The target was a bacterial YlxR domain-containing protein, of which the sequence used here may represent only one domain. The binder was an antibody Fv, with residues numbered sequentially along each chain rather than by an antibody scheme.

Target sequence: MPSVITRTCCACGAKLPQAEMRRISTKNGGNPNIDSGRKGAGRGAYLCFDAACVSKALQRKSLERALKLQNPLSNEFKNALRNAQ

Starting Fv: VH: EVQLQESGPSLVKPSQTLSLTCSVTGDSITRREWSWIRKFPGNKLEYMGYISAYLRTHYHPSLKSRISITRDTSKNQYYLQLNSVTTEDTATYYCARYPPLYWGQGTSVTVSS VL: DIVLTQSPATLSVTPGDSVSLSCRASQSITDELHWYQQKSHESPRLLIKYASQRVSGIPSRFSGSGSGTDFTLSINSVETEDFGMYFCQQTIDYVLTFGGGTKLEIK

Co-folded model of the target and the binder:
């Protein structure tokens, strides 16, 4: 059987197959990117697709912490994350 | 272009189970979150809960002992069951896609002997 | 639960008036506040998402502002089709909650 890679959601802590989560990546703590193909280089963090996990991550600054971002998330990125499937 | 349509009984007797169906067209219920919301007489809205793409459910704590939300992906439908109803469950019930909420047509349910 | 308090409960106005509807949260919800309109015998319609983002197709006379705990929906020059109920809703927590509503009615 093919192996299943699991990751931990940076907001809720659930341990799930990575295919069931959104990957967000950054280069050297710069502006983050929603990595839909999961091919992005650099530090990555994983987040459930659930809208509640998106809200929790933004409230708790979970992505800033997990990605060691140099700056807080921009409003443009927050809106992109909220509008992503 | 997404459409949500509630169906089920308009009258249910106290102590019975209320069962409602939401039929979804124009989107797949295997994505996003699918909610039930009710509006009481007097215009009070209550978010009842949802089912997610990965079959996770979240219910309002006051309903947790009597509510169940399930789905059938082959029919593109999801369902509400509310056990042990009383007259205080009389409301208009909406299904809704989240986020943001895109509401169905609503169905009026009266709980009465 | 996060309580949303809407005021006033009723607002009686003449078409052409400009109005503001208030929604106050019991704790900070950042910008996670959304506004819905519900006319008689219709389903709620989303007007404003995330405090200030007008949804496509919503007339520009509707605008939203605020963050944290205090939020405002403004309607510049009310039209006859605007009368109805207005609800705020928060999405910062798993237990989503709605305000009690503001009825906008003709004077």

The site combined helical residues, including A51, A52, S55, K56, Q59 and R82, with the loop residues E20, F49 and D50 and the strand residue L16. Throughout, antibody residues are labelled VH or VL, and unlabelled residues belong to the target. All structures and binding outcomes were computed predictions, and none was measured experimentally.

In the starting model, VH faced E20, F49, D50 and A51, while VL reached A52, S55, Q59, N79, R82 and N83. Each mutant was built on, and compared with, the best design so far, termed the template.

## Mutant 1: VH 54 and VL 94

VH Y54F and VL Y94R together improved predicted binding. In CDR-H2, VH F54 lay against E20 and F49 as the tyrosine had, suggesting that the hydroxyl was dispensable. In CDR-L3, VL R94 kept the tyrosine's contact with A52 and added a salt bridge to D50. Elsewhere, VH R56 gained a salt bridge to E20, and VH E33 lost its packing against A51. Better pairing with the target's acidic residues plausibly explained the gain, although neither mutation was tested alone. Both were carried forward.

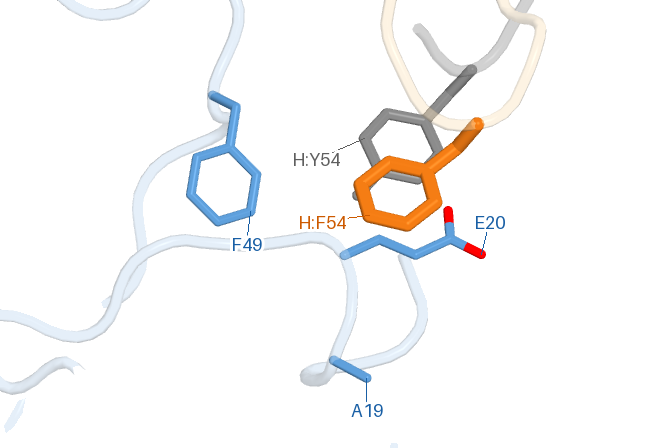
VH Y54F beside target A19, E20 and F49, with the old side chain in gray, the new one in orange and target residues in blue. Throughout, dashed lines are the polar contacts of just the one model drawn; only those that persist from model to model count as bonds in the text.

## Mutant 2: VH 98 and VL 31

Combining VH Y98R with VL D31R reduced predicted binding. VH Y98 in CDR-H3 had rested against A51, and VL D31 in CDR-L1 had formed a salt bridge with R82. Neither arginine held a stable contact with the target. A methyl group offers little to a charged side chain, and reversing the charge near R82 probably replaced attraction with repulsion. VL I92 gained contact with S55, but the template was retained.

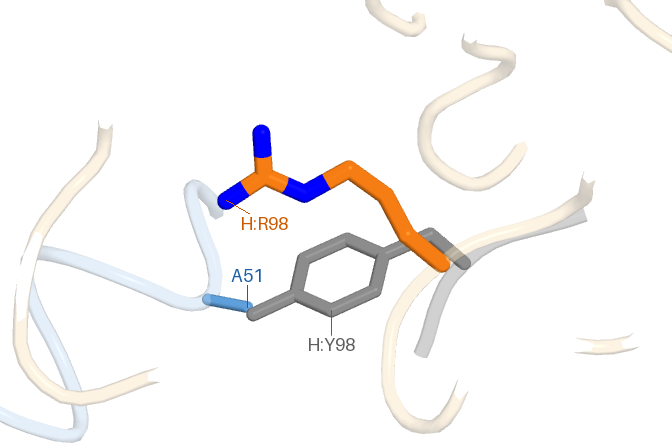
VH Y98R, shown with target A51.

## Mutant 3: VL 31 and 93

Predicted binding was greatly reduced by VL D31S with VL D93L. The complex could not be modelled reliably, so the new contacts were unknown. In the template, VL D31 paired with R82, whereas VL D93 in CDR-L3 only grazed A52. Losing the salt bridge was a plausible cause, but an effect of the leucine could not be excluded.

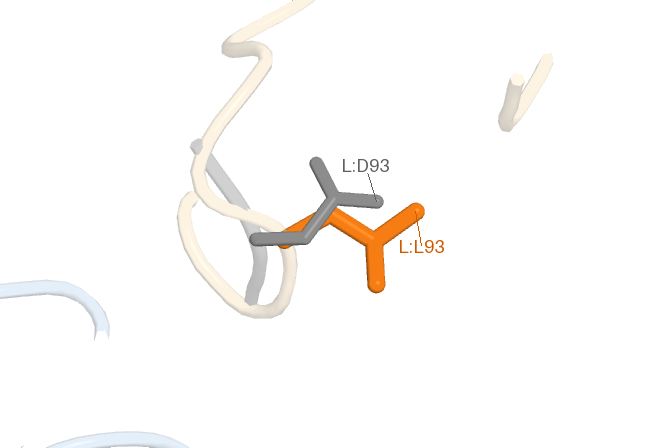
VL D93L laid onto the template's pose, with no target residue close enough to be drawn.

## Mutant 4: VH 31 and 54, VL 50 and 94

This mutant carried VH R31L, VH F54K, VL Y50Q and VL R94I, and its predicted binding was sharply reduced. No dependable binding geometry emerged. VH R31 had been marginal, just reaching Q85, but the other mutations removed the ring against E20 and F49, the ring against R82 and the charge paired with D50, respectively. The loss could not be assigned to any one of them.

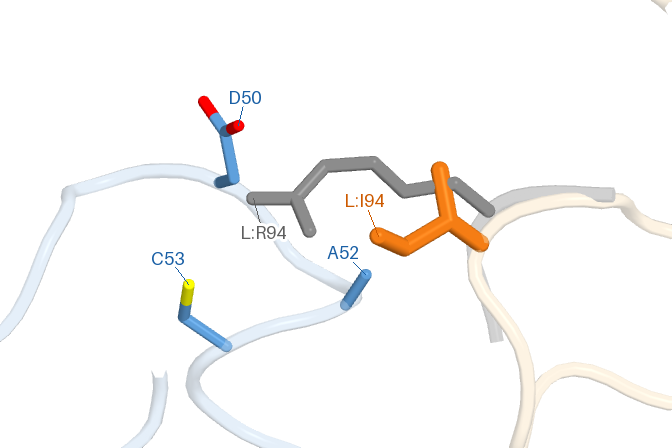
VL R94I laid onto the template's pose, near target D50, A52 and C53.

## Mutant 5: VL 92

VL I92V left predicted binding essentially unchanged. Valine, shorter by one carbon, lay against Q59 just as isoleucine had. The extra carbon therefore appeared to contribute little at this CDR-L3 position, and the template kept isoleucine.

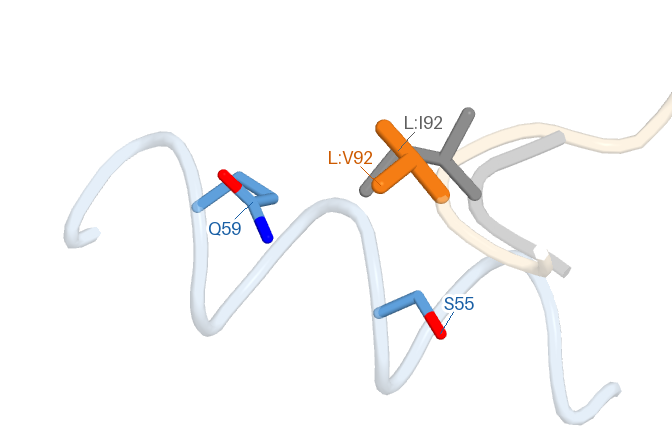
VL I92V beside target S55 and Q59.

## Mutant 6: VL 32

The single mutation VL E32R greatly reduced predicted binding. The glutamate in CDR-L1 had packed against S55, hydrogen-bonded to it and formed a salt bridge with R82. With arginine, the placement of the Fv became uncertain. A longer, positive side chain presumably could not fill the same role beside R82. Because nothing else changed, this was direct evidence that the position mattered in the model.

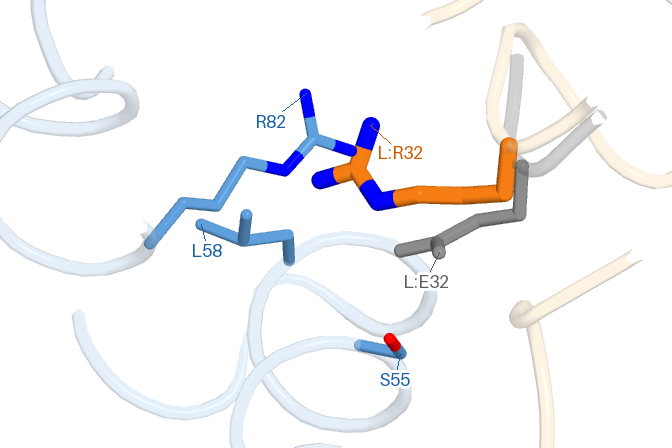
VL E32R laid onto the template's pose, with target S55, L58 and R82.

## Mutant 7: VH 33 and VL 94

With VH E33L and VL R94N, predicted binding was again much reduced, and the model gave no trustworthy arrangement of the partners. VH E33 in CDR-H1 had sat against the like-charged D50 while hydrogen-bonding to the backbone of A51. Leucine removed the charge conflict, but its side chain could form no hydrogen bond. Asparagine at VL 94 also gave up the salt bridge to D50, so either mutation, or both, could have been responsible.

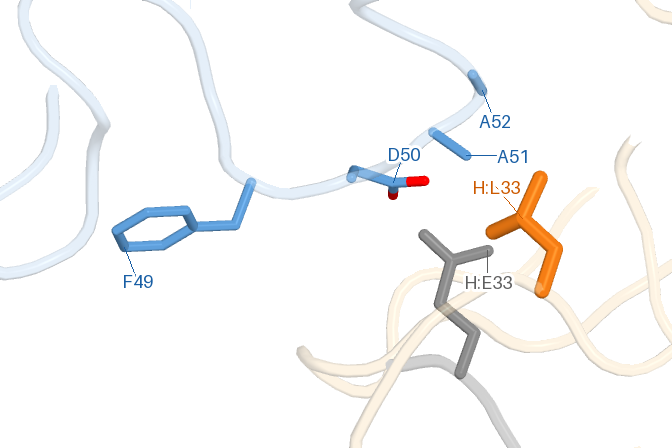
VH E33L, shown with target F49, D50, A51 and A52.

## Mutant 8: VH 33

VH E33Q alone improved predicted binding. Glutamine preserved the hydrogen bond to the A51 backbone without placing a negative charge beside D50, and VH P99 gained contact with Q85. Since an amide has nearly the shape of a carboxylate, it probably relieved repulsion while keeping the useful polar interaction. This mutant became the template.

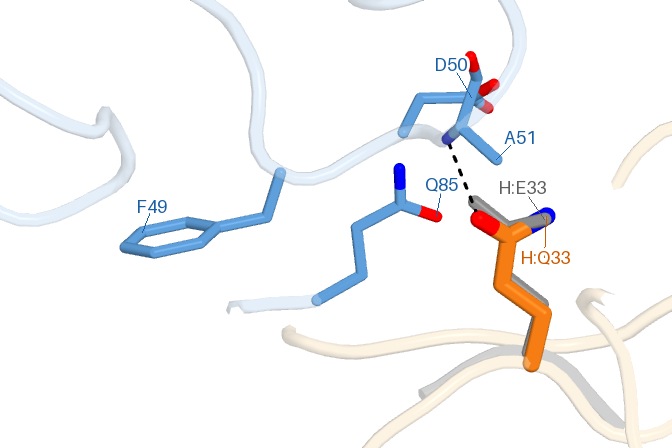
VH E33Q among target F49, D50, A51 and Q85.

## Mutant 9: VH 56 and VL 30

Predicted binding was reduced when VH R56L was paired with VL T30G. The CDR-H2 arginine had lain against L16 and formed a salt bridge with E20, whereas leucine maintained neither contact. VL T30 had only brushed Q59, and glycine made a backbone hydrogen bond to it. VL I92 also gained contact with S55. These additions seemingly did not offset the lost arginine, although glycine might also have loosened CDR-L1.

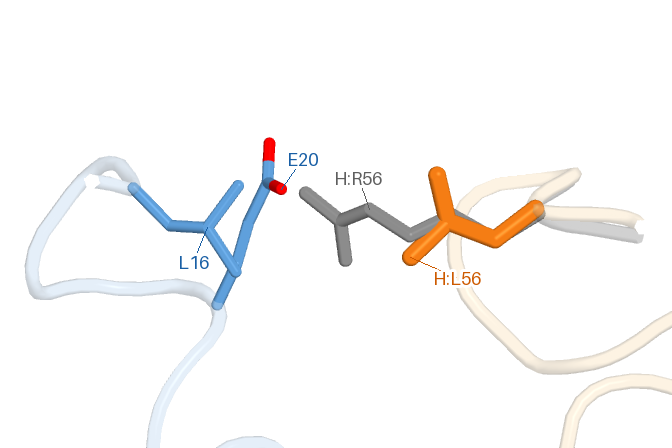
VH R56L, shown with target L16 and E20.

## Mutant 10: VH 56 and VL 50

VH R56S together with VL Y50D produced a large reduction in predicted binding. The resulting model was too uncertain for contacts to be read. Serine lacked the length and charge to pair with E20, and aspartate removed the CDR-L2 ring that had rested against R82. Placing an acid near R82 was thus not sufficient to rescue this combination.

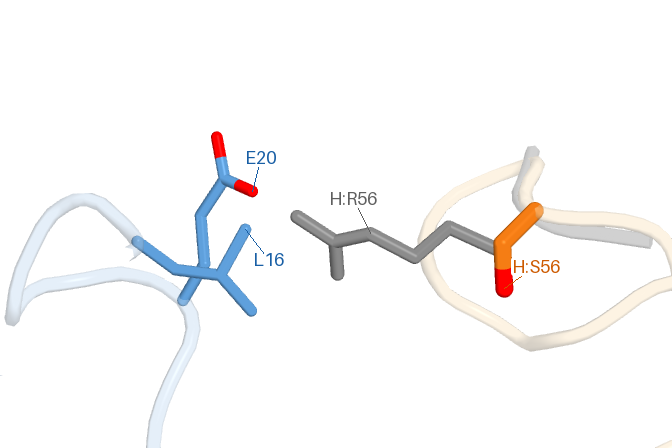
VH R56S laid onto the template's pose, near target L16 and E20.

## Mutant 11: VH 54, 56 and 98, VL 94

The combination of VH F54L, VH R56H, VH Y98F and VL R94H greatly reduced predicted binding, leaving the docking unresolved. Histidine is shorter than arginine and mostly uncharged at neutral pH, so the salt bridges to E20 and D50 were probably both forfeited. The milder changes, at VH 54 against F49 and at VH 98 against A51, could not be judged separately.

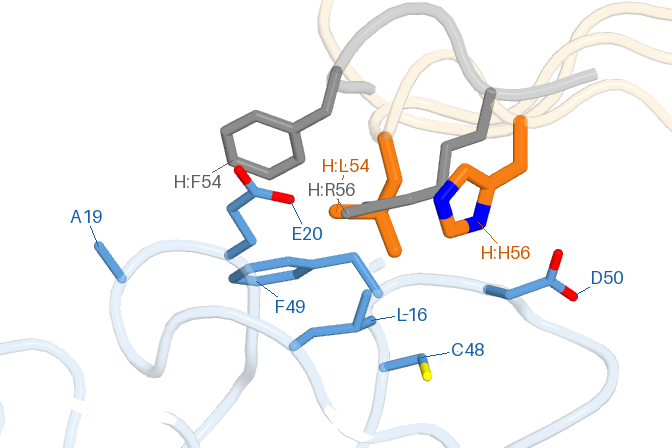
VH F54L and VH R56H laid onto the template's pose, with target L16, A19, E20, C48, F49 and D50.

## Mutant 12: VH 53 and VL 92

Introducing VH A53R and VL I92L improved predicted binding. The CDR-H2 alanine had made no lasting contact, whereas arginine reached F49, whose aromatic ring is a suitable partner for a long side chain with a flat, charged tip. VL L92 kept the contact with Q59 and extended it to S55. Given that valine had been neutral there, branching farther from the backbone may have fitted the helix better. The two contributions were not separated, and both mutations entered the template.

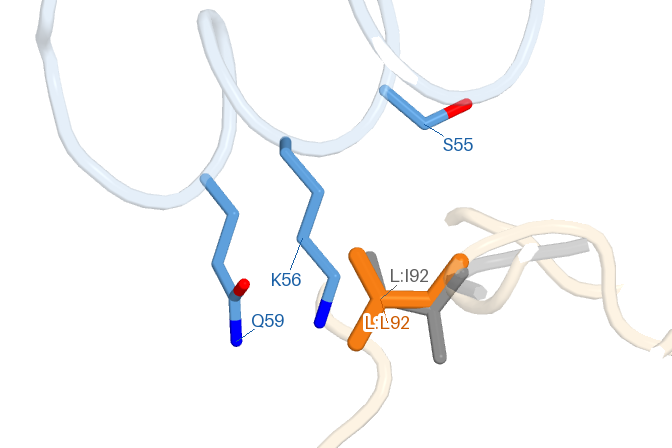
VL I92L beside target S55, K56 and Q59.

## Mutant 13: VH 50 and 54, VL 28 and 31

Predicted binding was about the same after VH Y50R, VH F54N, VL S28N and VL D31E. At VH 50, a hydrogen bond to D50 became a salt bridge. VH N54 remained against E20 and F49 and added a hydrogen bond to E20, so a ring was not essential in this setting. VL E31 preserved the salt bridge to R82 and also packed against it, while VL N28 stayed as peripheral to Q59 as the serine. VH Q33 gained a hydrogen bond to D50, and VL L92 reached K56. The contacts did not explain why these additions brought no benefit, and none of the mutations was kept.

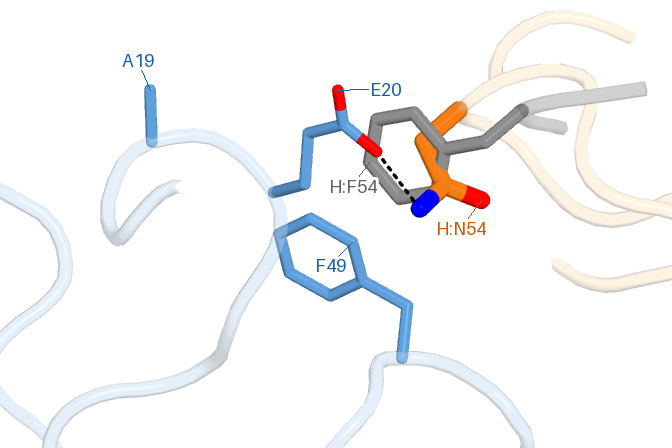
VH F54N, shown with target A19, E20 and F49.

## Mutant 14: VH 52 and VL 30

VH S52R with VL T30S made no appreciable difference to predicted binding. Unlike the serine, which had no consistent partner, VH R52 lay against F49 and D50, hydrogen-bonded to the F49 backbone and formed a salt bridge with D50. At VL 30, the threonine's packing against Q59 dwindled to a glancing contact. VL S28 gained a backbone hydrogen bond to Q59, VH Y50 packed against D50, and VL L92 met K56. Because D50 was already paired with VL R94, another arginine may have added little. The template stood.

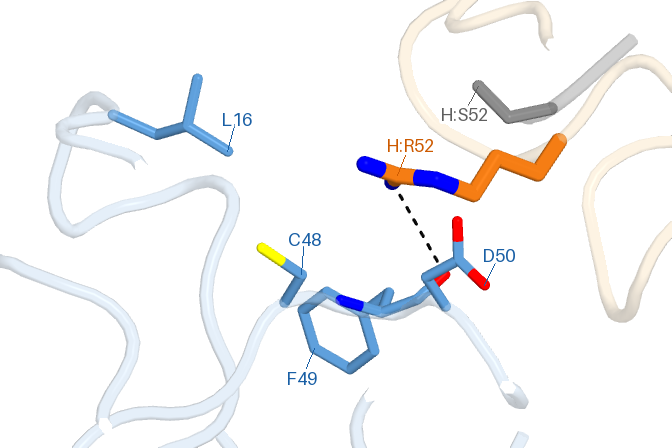
VH S52R among target L16, C48, F49 and D50.

## Mutant 15: VH 32 and 50, VL 50 and 91

Together, VH R32Q, VH Y50K, VL Y50Q and VL T91Q reduced predicted binding. VH 32 remained at the fringe of Q85, and VH K50 replaced a hydrogen bond to D50 with a salt bridge. VL Q50 still lay against R82, and VL Q91 kept the backbone hydrogen bond to S55. However, VH Q33 exchanged its hydrogen bond to the A51 backbone for one to the F49 backbone, and VL R94 lost contact with A52, although VL L92 reached K56. A poorer fit around the two target alanines may have caused the reduction, but no single mutation could be blamed.

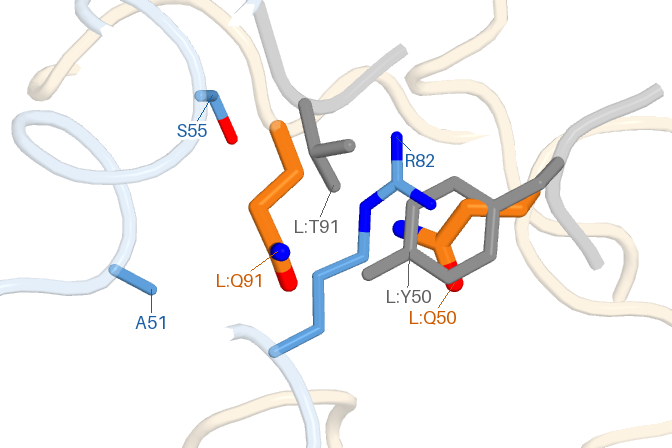
VL T91Q and VL Y50Q, shown with target A51, S55 and R82.

## Mutant 16: VH 32 and 52, VL 30 and 91

The set VH R32P, VH S52R, VL T30S and VL T91G improved predicted binding. As in mutant 14, VH R52 packed against F49 and D50 and paired with the latter, VL S30 only skimmed Q59, VL S28 hydrogen-bonded to Q59 through backbone, and VL L92 reached K56. VH P32 gave up a marginal contact with Q85, while VL G91 retained the backbone hydrogen bond to S55. VL D93 gained a salt bridge to K56.

Since VH S52R and VL T30S had been neutral as a pair, the gain appeared to require the proline, the glycine or both. These may have acted through loop shape, with glycine perhaps letting CDR-L3 settle against the helix. All four mutations were carried forward.

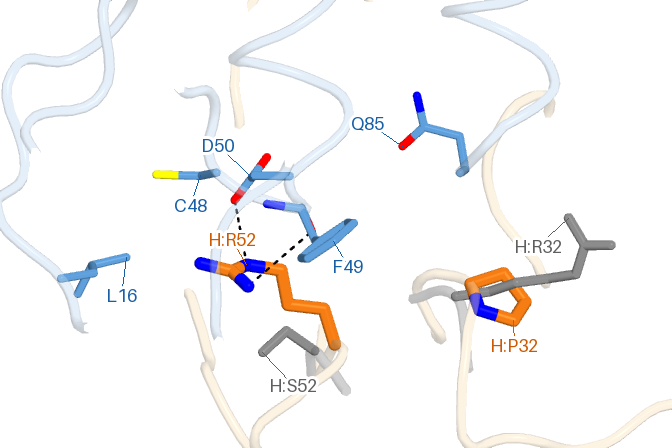
VH S52R and VH R32P, shown with target L16, C48, F49, D50 and Q85.

## Mutant 17: VH 33 and 52

VH Q33E and VH R52Q left predicted binding roughly unchanged. The restored glutamate kept the hydrogen bond to the A51 backbone but lost its packing on that residue and again pressed against the like-charged D50. VH Q52 hydrogen-bonded to D50 in place of the arginine's salt bridge and packing, and VH R56 gained contact with L16. The contacts did not readily account for this tolerance, which suggested that the advantage of VH Q33 depended on its surroundings. The template was retained.

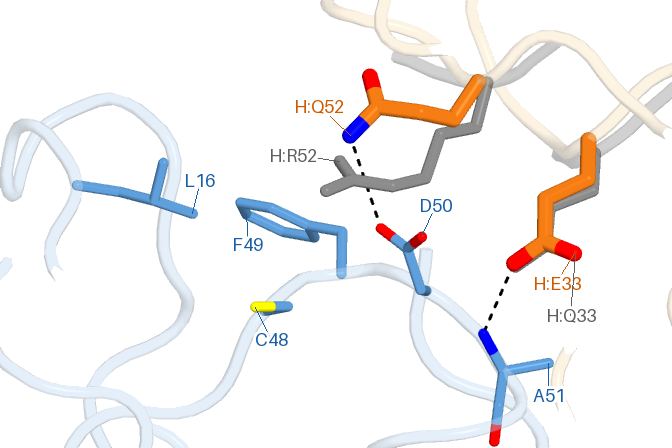
VH Q33E and VH R52Q among target L16, C48, F49, D50 and A51.

## The final design

Mutant 16 was the best design overall, with a confidently modelled interface and predicted binding greatly improved over the start. It carried VH R32P, E33Q, S52R, A53R and Y54F, and VL T30S, T91G, I92L and Y94R.

Final Fv: VH: EVQLQESGPSLVKPSQTLSLTCSVTGDSITRPQWSWIRKFPGNKLEYMGYIRRFLRTHYHPSLKSRISITRDTSKNQYYLQLNSVTTEDTATYYCARYPPLYWGQGTSVTVSS VL: DIVLTQSPATLSVTPGDSVSLSCRASQSISDELHWYQQKSHESPRLLIKYASQRVSGIPSRFSGSGSGTDFTLSINSVETEDFGMYFCQQGLDRVLTFGGGTKLEIK

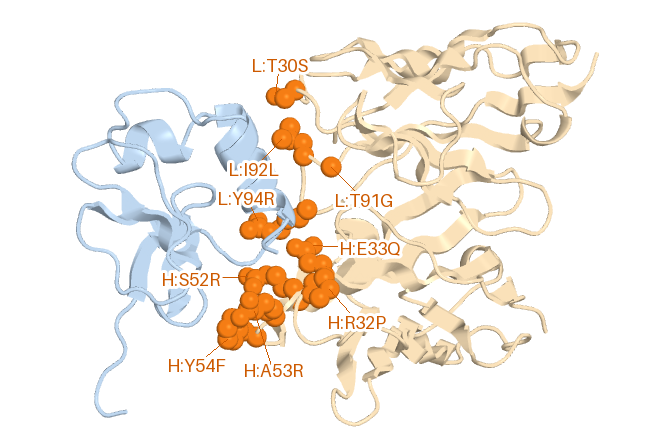
The final complex, with the target in pale blue, the Fv in pale orange and side chains that differ from the start as orange spheres.

## What the target required

The predictions favored charges matched to each side of the site. E20 and D50 were best served by arginines at VH 56 and VL 94, while R82 suited acids at VL 31 and VL 32. Every mutant that removed one of these charges had reduced predicted binding, although only VL E32R was tested alone. K56 offered a further partner for VL D93.

Between the charges, the predictions favored a polar side chain at VH 33, preferably glutamine, to hydrogen-bond with the A51 backbone. The best design covered F49 with VH R52, R53 and F54, A51 with VH Y98 and P99, and R82 with VL Y50. It placed leucine at VL 92 along S55, K56 and Q59, next to a glycine at VL 91 whose hydrogen bond needed no side chain.

The predictions argued against positive charge facing R82 and against shorter, neutral replacements for the arginines at VH 56 and VL 94. They also gave little reason to accumulate further positive charge around D50, since extra salt bridges there did not reliably improve predicted binding.